# Reading an antibody interface with ParE

The target, plasmid stabilization system protein ParE from Epilithonimonas: MEIEIVWTDRAEKGLFKTIEYLKSNWTKKEILRLEDNIHKFIERIKLQPSLYPKTIRFKHLHKGMVDENNYIVYKINPKKKQIVIINFRDGKQKSIY

The starting antibody Fv: VH: EVKLEESGGGLVQPGGSMKLSCATSGFKFRDYNMDWVRQSPEKGLEWVAEIRDGLHRGATYYAESVKGRFTISRDDSKRRVYLQMNTLRAEDTGIYYCTGGEGFIHWFQYWGQGTLVTVSA VL: DVVMTQTPLSLPVSLGNQASISCRSSQSLLFDNGNNYLHWYLQKPGQSPKLLIYKASNRFSGVPDRFSGSGSGTDFTLKISRVEAEDLGVYFCSQDFDWAITFGSGTKLEIK

Backbone model:
Amino acid sequence: MEIEIVWTDRAEKGLFKTIEYLKSNWTKKEILRLEDNIHKFIERIKLQPSLYPKTIRFKHLHKGMVDENNYIVYKINPKKKQIVIINFRDGKQKSIY
Amino acid sequence: EVKLEESGGGLVQPGGSMKLSCATSGFKFRDYNMDWVRQSPEKGLEWVAEIRDGLHRGATYYAESVKGRFTISRDDSKRRVYLQMNTLRAEDTGIYYCTGGEGFIHWFQYWGQGTLVTVSA
Amino acid sequence: DVVMTQTPLSLPVSLGNQASISCRSSQSLLFDNGNNYLHWYLQKPGQSPKLLIYKASNRFSGVPDRFSGSGSGTDFTLKISRVEAEDLGVYFCSQDFDWAITFGSGTKLEIK
């Protein structure tokens, strides 16, 4: 049974902004590192959906660091066999979770 | 089963135009980066262009040899990728492969069978 | 552009014997996360290339365990422990460490 990963528009916008920042200010190496870390994060939560702790403000959401700078917020929808990526954010921004 | 099928190749004169198409099935197309890679006896395998998946907003990248002349595009509803080739040159001759890989990887997991493009007077 | 140099260009082999193919890059493909962005493809006669090994040493789905990749930095090796007739064709290495993805010229594996 394979869990489907679905990204919200907000999460896609967050990822896109981060990749565009890296393109403009860094090299391909930083983009490759980020994308490999996201891939690993996704594979981990497919295997263990509850691996990362729930957020403080929203008990149905989970938060995990992708790397030292970026985190993912996601929710588990077991009836649809889905994990929904709610947001992708820079960890230096003020937490709203 | 993953399938990639190229079409639209043929004979064209230098300076002419041609549009290649690649029909895909067997994977969630929106989540895949799609590329064109060509092969000729003189240059071997040569990456041509990439269009990133939906998460990357379909960002496009081109080999220097084709910038300004070629345009890669995708239609996620039809699960197709296209290569519009303008101002064709003899050195563009080759077998053109449609390739793809999951959105966070940068190598070519799947390849079509190729379509031959011949640019000759 | 990163230049990929393969040796030998032609490798005659007897069935059942080991084959070893070398790929050398003009610059290091090792990133600080420990991954080498070097990949191997096999093009069988009359067919398109197919992915064999990614990130130097990982076999793609369905690839037999007689194929193994090794190496790091600028020097990489593909080994086939017991060559079978279905392994014949041209082997290409490639890199995606740089924006311009490049391929080696190929090594043709053929019956001795």
């Amino acid at each position: 049974m394979e869990i489907e990963i679905v990204w919200t528009d907000r999460a896609e916008k967050g990822l896109f902004k981060t990749i565009e920042y890296l393109k403009s200010n860094w090299t391909k190496k930083e983009i490759l590192r980020l994308e490999d870390n996201i891939h690993k994060f996704i594979e981990r939560i497919k295997l263990q959906p509850s691996l990362y702790p729930k957020t403080i403000r929203f008990k149905h959401l989970h938060k995990g660091m992708v790397d030292e700078n970026n985190y993912i917020v996601y929710k588990i929808n077991p009836k649809k066999k889905q994990i929904v990526i709610i947001n992708f954010r820079d960890g230096k921004q003020k937490s709203i979770y | 089963e993953v399938k990639l099928e190229e079409s639209g190749g043929g004979l064209v004169q230098p300076g002419g135009s041609m549009k290649l198409s690649c029909a895909t099935s067997g994977f969630k197309f929106r989540d895949y980066n799609m590329d064109w890679v060509r092969q000729s006896p003189e240059k071997g395998l040569e990456w041509v262009a990439e269009i990133r998946d939906g998460l990357h907003r379909g960002a496009t990248y081109y080999a220097e040899s084709v910038k300004g002349r070629f345009t890669i595009s995708r239609d996620d509803s039809k699960r197709r990728v296209y290569l519009q080739m303008n101002t064709l040159r003899a050195e563009d001759t080759g077998i053109y492969y449609c390739t793809g890989g999951e959105g966070f990887i940068h190598w070519f997991q799947y390849w079509g069978q190729g379509t031959l493009v011949t640019v000759s007077a | 552009d990163v230049v990929m140099t393969q040796t030998p260009l032609s490798l005659p082999v007897s069935l059942g014997n080991q084959a070893s193919i070398s790929c050398r890059s003009s610059q290091s493909l090792l990133f600080d996360n420990g991954n080498n962005y070097l990949h191997w493809y096999l093009q069988k006669p009359g067919q398109s290339p197919k992915l064999l090994i990614y990130k130097a040493s990982n076999r793609f789905s369905g690839v037999p365990d007689r194929f193994s990749g090794s190496g790091s930095g600028t020097d990489f090796t593909l080994k086939i422990s017991r060559v079978e007739a279905e392994d014949l064709g041209v082997y290409f290495c490639s890199q995606d460490f740089d924006w311009a993805i490049t391929f080696g010229s190929g090594t043709k594996l053929e019956i001795k």

The site is mostly helical. It mixes hydrophobic residues (L15, F16, I19, I31, L32, I38) with charged ones (E12, K23, K28, K29, R33, E35, D36), and a strand adds E4 and W7. Target residues carry no prefix, while H: and L: mark the antibody's heavy and light chains, each numbered sequentially.

Every structure and binding change here is computed, not measured. Each variant is compared with its parent, the best design so far.

## 1. H:L55->F

Would H:L55->F be considered an affinity-maturing change?

Prediction: No, it erodes affinity.

In CDR-H2, H:L55 nestles against W7, E12 and L15. The variant cannot be placed reliably, so its contacts are unknown, but a rigid ring may be too bulky here.

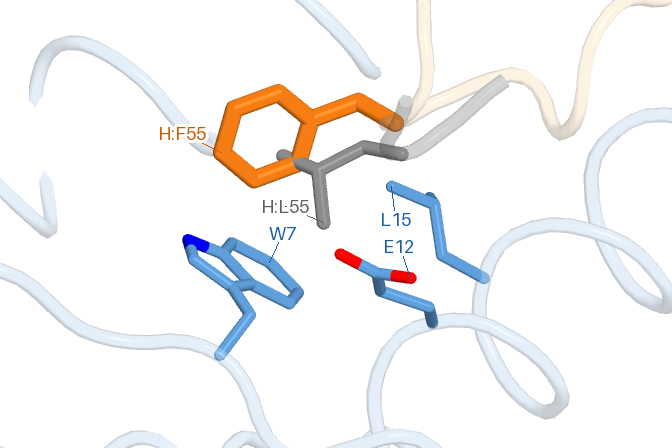
H:L55->F beside W7, E12 and L15, with the old side chain gray, the new one orange and target residues blue. Here and below, any dashes link polar atoms that lie close in one sampled model; a bond that most other predictions lack is treated as absent in the text.

## 2. H:R52->S/H:L55->F

What is the effect of H:R52->S/H:L55->F on binding?

Prediction: Negative, and strongly so.

H:R52, also in CDR-H2, forms a salt bridge with E35. The pose is again uncertain, but the drop exceeds that for phenylalanine alone, suggesting an added cost from removing the positive charge.

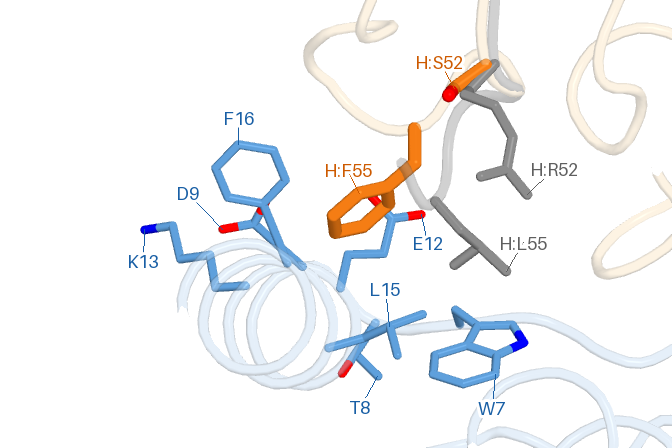
H:R52->S/H:L55->F laid onto the parent's pose, near W7, E12, L15 and F16.

## 3. H:R52->D/H:R57->Q

Is H:R52->D/H:R57->Q a stronger binder than the parent?

Prediction: No, far weaker.

The parent's CDR-H2 arginines pair with E35 and D9 respectively, and H:R57 also lies against F16. No dependable pose emerges. Removing two positive charges and adding a negative one probably suits this acidic surface poorly.

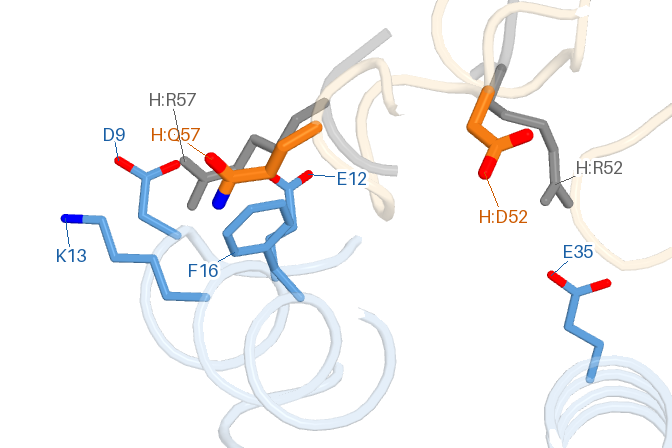
H:R52->D/H:R57->Q near D9, E12, F16 and E35.

## 4. H:K28->Y/L:K55->Y

Should H:K28->Y/L:K55->Y be avoided?

Prediction: Yes, binding drops.

H:K28 in CDR-H1 pairs with E4, and L:K55 in CDR-L2 with D36. Neutral tyrosine can reproduce neither salt bridge, a plausible cause, though the pose is unresolved and neither mutation is tested alone.

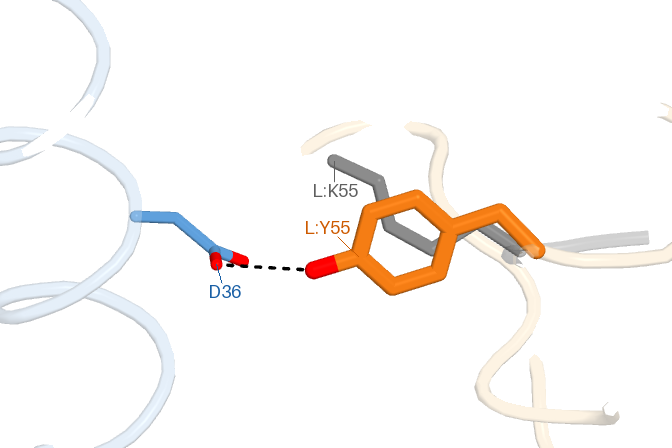
L:K55->Y beside D36.

## 5. H:R57->E/L:F31->Y

Does H:R57->E/L:F31->Y tend to improve or spoil binding?

Prediction: It tends to spoil it.

Glutamate reverses the charge that pairs with D9. Tyrosine adds a hydroxyl to a CDR-L1 ring resting on K29 and R33. Repulsion from D9 is a reasonable suspect, but there is no trustworthy pose to check.

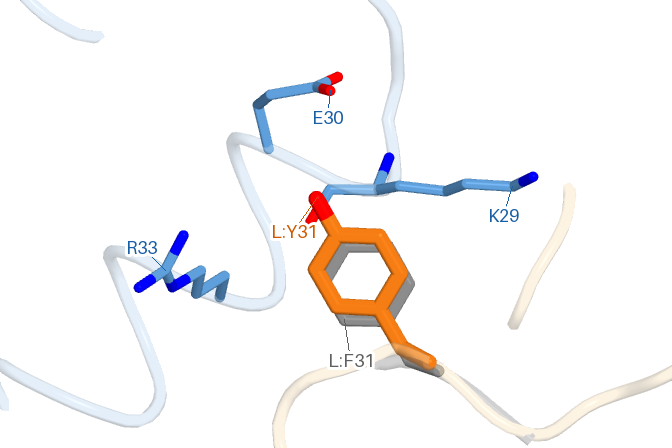
L:F31->Y near K29, E30 and R33.

## 6. H:F104->L/L:D98->T

Suppose H:F104->L/L:D98->T were present. Would the antibody become a poorer binder?

Prediction: No, about as good as before.

In CDR-H3, leucine keeps the ring's contacts with E35 and I38 and trades L15 for H39. In CDR-L3, threonine preserves the hydrogen bond to K28. That bond involves the backbone, which may explain the tolerance.

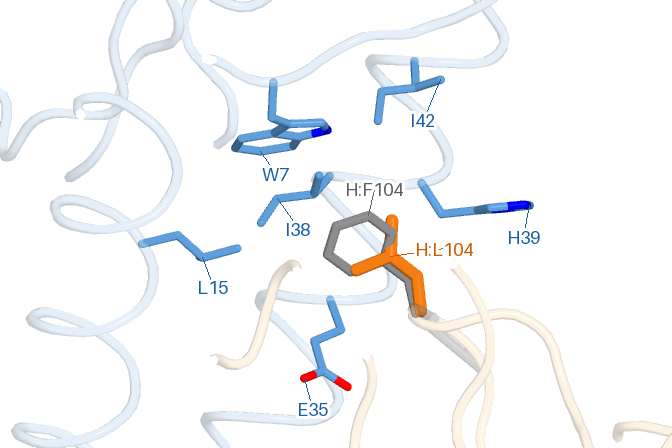
H:F104->L near L15, E35, I38 and H39.

## 7. H:L55->G/L:F31->Y

Would H:L55->G/L:F31->Y count as affinity maturation?

Prediction: No, it erodes affinity severely.

Glycine removes the side chain that meets W7, E12 and L15, and may loosen the loop. Together with variant 1, this suggests a need for a medium-sized hydrophobic residue. However, the pose is uncertain, and the tyrosine facing K29 and R33 may contribute.

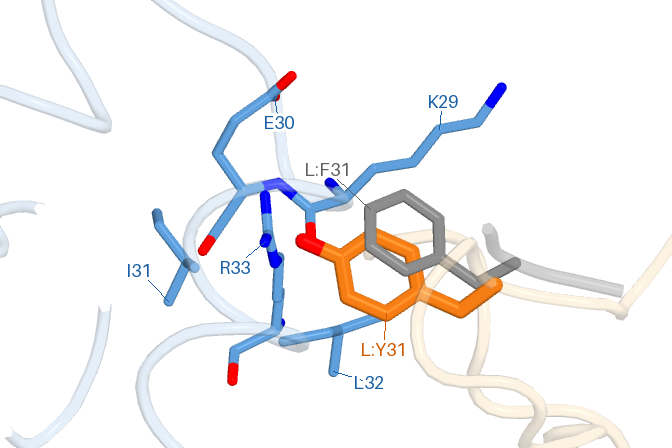
L:F31->Y laid onto the parent's pose, near K29, L32 and R33.

## 8. L:F97->D

What does L:F97->D do to binding?

Prediction: Neutral.

In CDR-L3, aspartate touches K29 as the ring does, without forming a salt bridge. Elsewhere, H:F104 reaches I42 and L:N33 reaches R33, but the H:R57–D9 and H:Y61–K23 contacts disappear and L:K55 approaches the like-charged K40. These shifts may cancel.

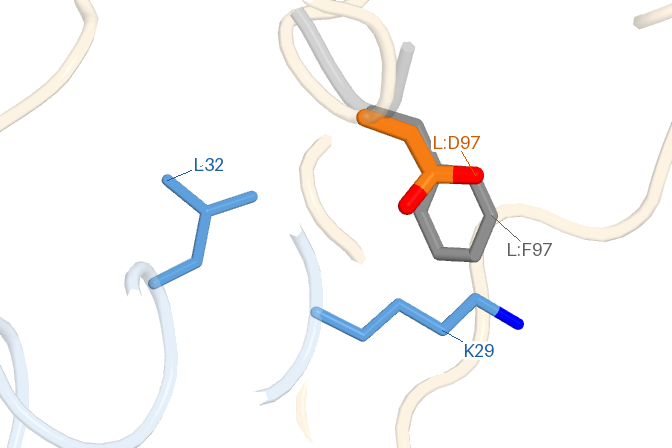
L:F97->D near K29 and L32.

## 9. H:H56->I/L:F31->Y

Does H:H56->I/L:F31->Y bind more strongly than the parent?

Prediction: No, much more weakly.

H:H56 in CDR-H2 hydrogen-bonds to E35, which an isoleucine side chain cannot do. The variant has no reliable pose. L:F31->Y appears in three losing pairs but never alone, so its share remains unknown.

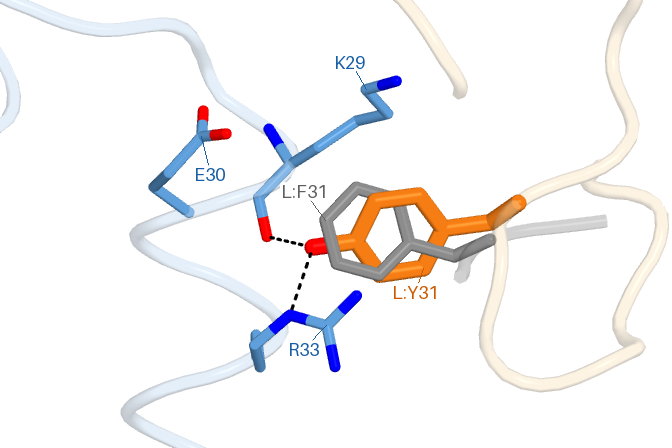
L:F31->Y alongside K29, E30 and R33.

## 10. H:G54->A

Is H:G54->A a mutation to avoid?

Prediction: Not necessarily; it is neutral.

This CDR-H2 glycine only grazes E12, and alanine makes no lasting contact. A methyl group appears to fit in the loop without reaching anything useful.

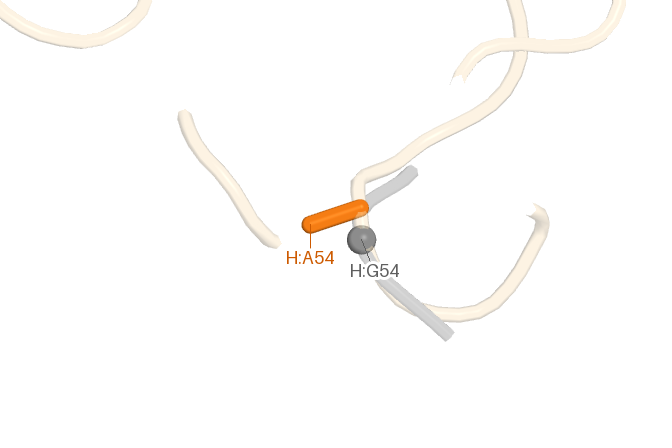
H:G54->A, with no target residue close enough to draw.

## 11. H:G103->N

Is H:G103->N likely to improve binding or spoil it?

Prediction: It seems to do neither.

Neither residue at this CDR-H3 position engages the target consistently, so the new amide apparently has no partner across the interface.

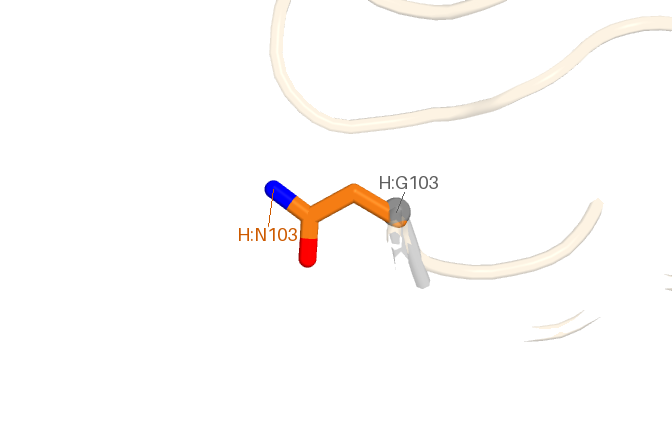
H:G103->N, with no target residue within drawing range.

## 12. L:W99->Y

Suppose L:W99->Y were present. Would binding be poorer?

Prediction: Yes, poorer.

The CDR-L3 tryptophan spans K23, K28 and I31, whereas tyrosine touches only K28. H:I105 picks up H39, but the H:R57–D9 and H:Y61–K23 contacts vanish. The broader indole probably covers I31 and the lysines' hydrocarbon stems better.

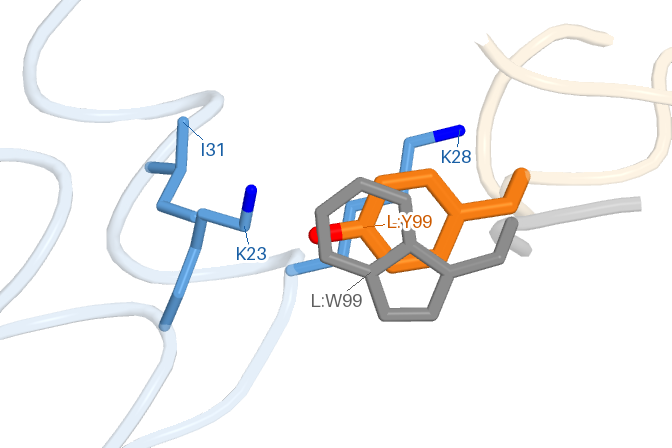
L:W99->Y near K23, K28 and I31.

## 13. L:F97->L

Would L:F97->L be considered affinity-maturing?

Prediction: Yes, it matures affinity.

Leucine rests against K29, just as phenylalanine and aspartate do, so the contacts do not explain the gain. A compact, nonpolar side chain may simply fit the lysine's stem better. This variant becomes the parent.

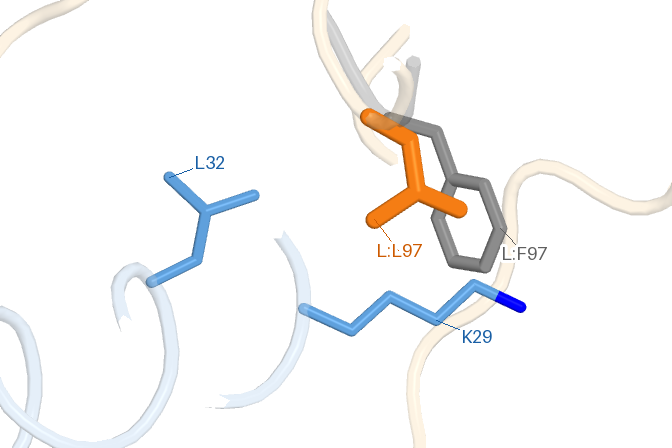
L:F97->L beside K29 and L32.

## 14. H:G54->Y/L:A56->G

What is the effect of H:G54->Y/L:A56->G on binding?

Prediction: Positive.

Tyrosine lies against E12, which glycine only brushes, while L:56 in CDR-L2 has no stable contact either way. Relative to this parent, the model gains an H:K28–E4 salt bridge, an H:Y61–K23 hydrogen bond and H:F104 packing against W7. It loses the H:R30–E12 and H:R57–D9 salt bridges.

Tyrosine's reach could explain why this pair helps where H:G54->A does not, but neither mutation is isolated. Both carry forward.

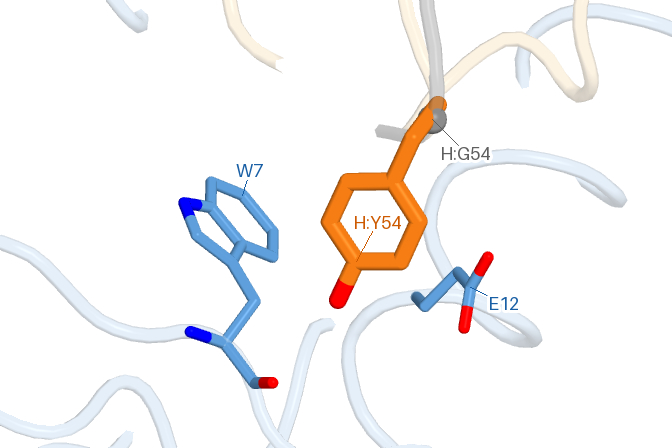
H:G54->Y near W7 and E12.

## 15. H:E102->D/L:F31->L

Is H:E102->D/L:F31->L a stronger binder than the parent?

Prediction: Yes, stronger.

Either acid at H:102 in CDR-H3 only skims H39. Leucine keeps K29 but gives up the ring's contacts with E30 and R33, while H:H106 in CDR-H3 gains a hydrogen bond to K28. The smaller side chains may let the loops settle closer, though credit cannot be divided. Both join the parent.

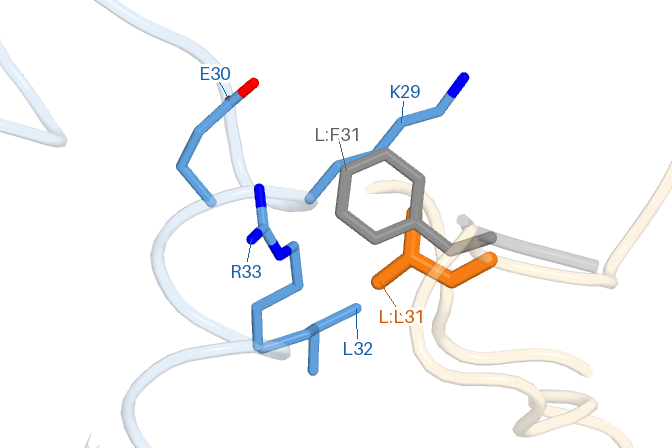
L:F31->L near K29, E30, L32 and R33.

## 16. H:H56->Y/H:I105->L

Should H:H56->Y/H:I105->L be avoided?

Prediction: Yes, binding falls.

Tyrosine retains histidine's contact with I19 and hydrogen bond to E35, and adds packing against E35. In CDR-H3, leucine reaches H39, where isoleucine has no steady partner. Yet H:H106 loses K28 while leaning onto E35. The larger ring may disturb its neighbours despite the added contacts.

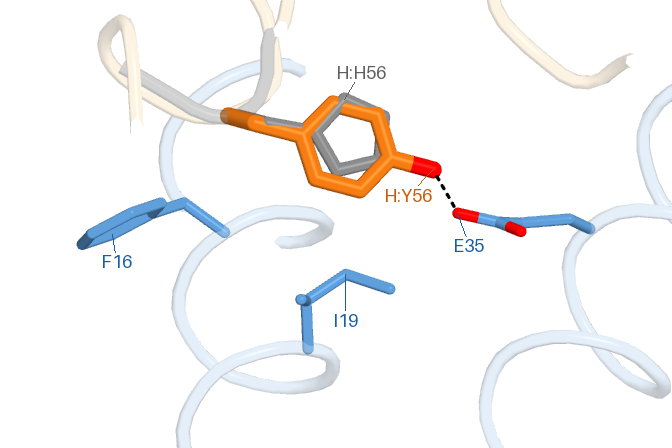
H:H56->Y near F16, I19 and E35.

## 17. H:H56->Y/H:H106->T

Does H:H56->Y/H:H106->T tend to help or harm binding?

Prediction: It tends to harm it.

Tyrosine again holds I19 and E35. Threonine, however, gives up H:H106's hydrogen bonds to K28 and E35 and its packing against K28 and L32, probably because it is too short. L:Y37 also loses D36, and H:R52 nears the like-charged K28. The added H:R30–E12 salt bridge and L:L31–L32 contact apparently cannot compensate.

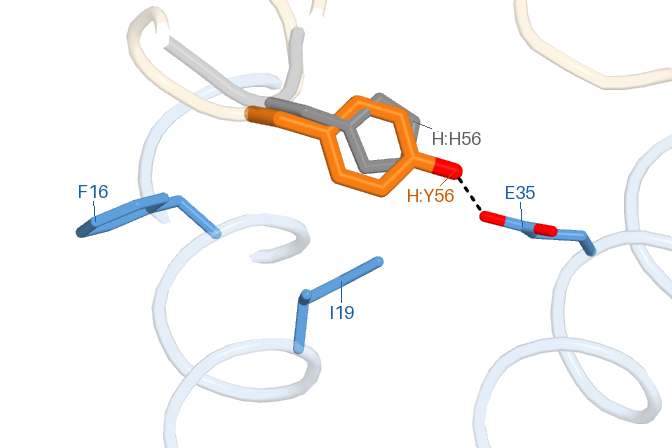
H:H56->Y alongside F16, I19 and E35.

## 18. H:R52->K/H:I105->L

Suppose H:R52->K/H:I105->L were present. Would this be a poorer binder?

Prediction: No, about as good as before.

Lysine loses the E35 salt bridge, leucine gains H39, and H:H106 again lets go of K28. Unlike serine or aspartate, lysine preserves the positive charge, which may matter more than the bridge itself, or leucine may offset a loss. This result also suggests that losing K28 does not alone explain variant 16. The parent stays.

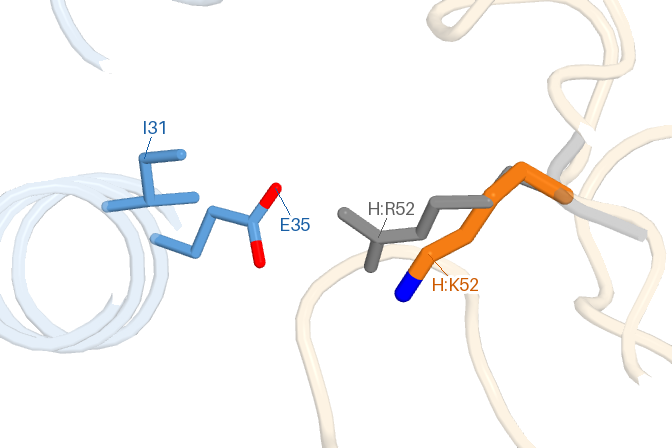
H:R52->K near I31 and E35.

## The resulting design

Variant 15 is the best overall, carrying H:G54->Y/H:E102->D/L:F31->L/L:A56->G/L:F97->L. It is predicted to bind far better than the start, with a confidently modelled interface.

Its sequence: VH: EVKLEESGGGLVQPGGSMKLSCATSGFKFRDYNMDWVRQSPEKGLEWVAEIRDYLHRGATYYAESVKGRFTISRDDSKRRVYLQMNTLRAEDTGIYYCTGGDGFIHWFQYWGQGTLVTVSA VL: DVVMTQTPLSLPVSLGNQASISCRSSQSLLLDNGNNYLHWYLQKPGQSPKLLIYKGSNRFSGVPDRFSGSGSGTDFTLKISRVEAEDLGVYFCSQDLDWAITFGSGTKLEIK

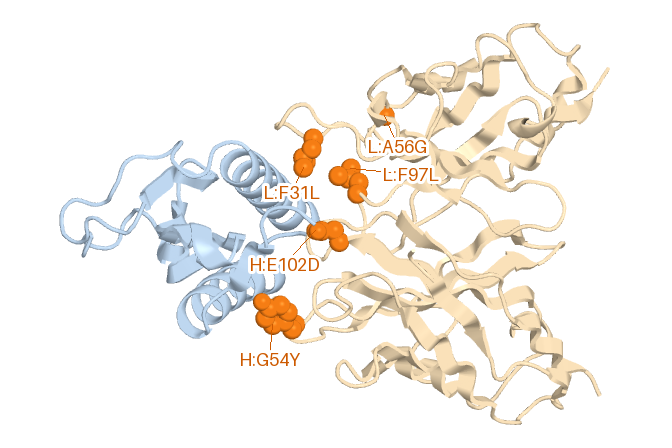
The final complex, with the target pale blue, the binder pale orange and side chains that differ from the start as orange spheres.

## What ParE wants from a binder

The predictions favor a hydrophobic core, with H:L55 against W7, E12 and L15, H:F104 against W7, L15, E35 and I38, and the broad L:W99 over K28 and I31. Leucine appears tolerable at H:104.

They favor histidines at H:56 and H:106 as hydrogen-bond partners for E35, and positive charges facing the target's acids: H:R52 at E35, H:K28 at E4, L:K55 at D36 and H:R57, which finally pairs with E12. Around these, H:Y61 holds K23, L:D32 pairs with R33, L:N35 and L:Y37 bond to D36, and L:D96 and L:D98 make backbone hydrogen bonds with K28.

Beside K29, the preferred residue is leucine, clearly at L:97 and as part of a pair at L:31. Tyrosine at H:54 also arrives in a favorable pair, though its E12 contact is not a firm feature of the final model.

The predictions argue against enlarging H:L55 or shrinking L:W99. With less certainty, because those mutations come in pairs, they also discourage glycine at H:55, replacing either histidine, and removing or reversing the positive charges that face ParE's acids.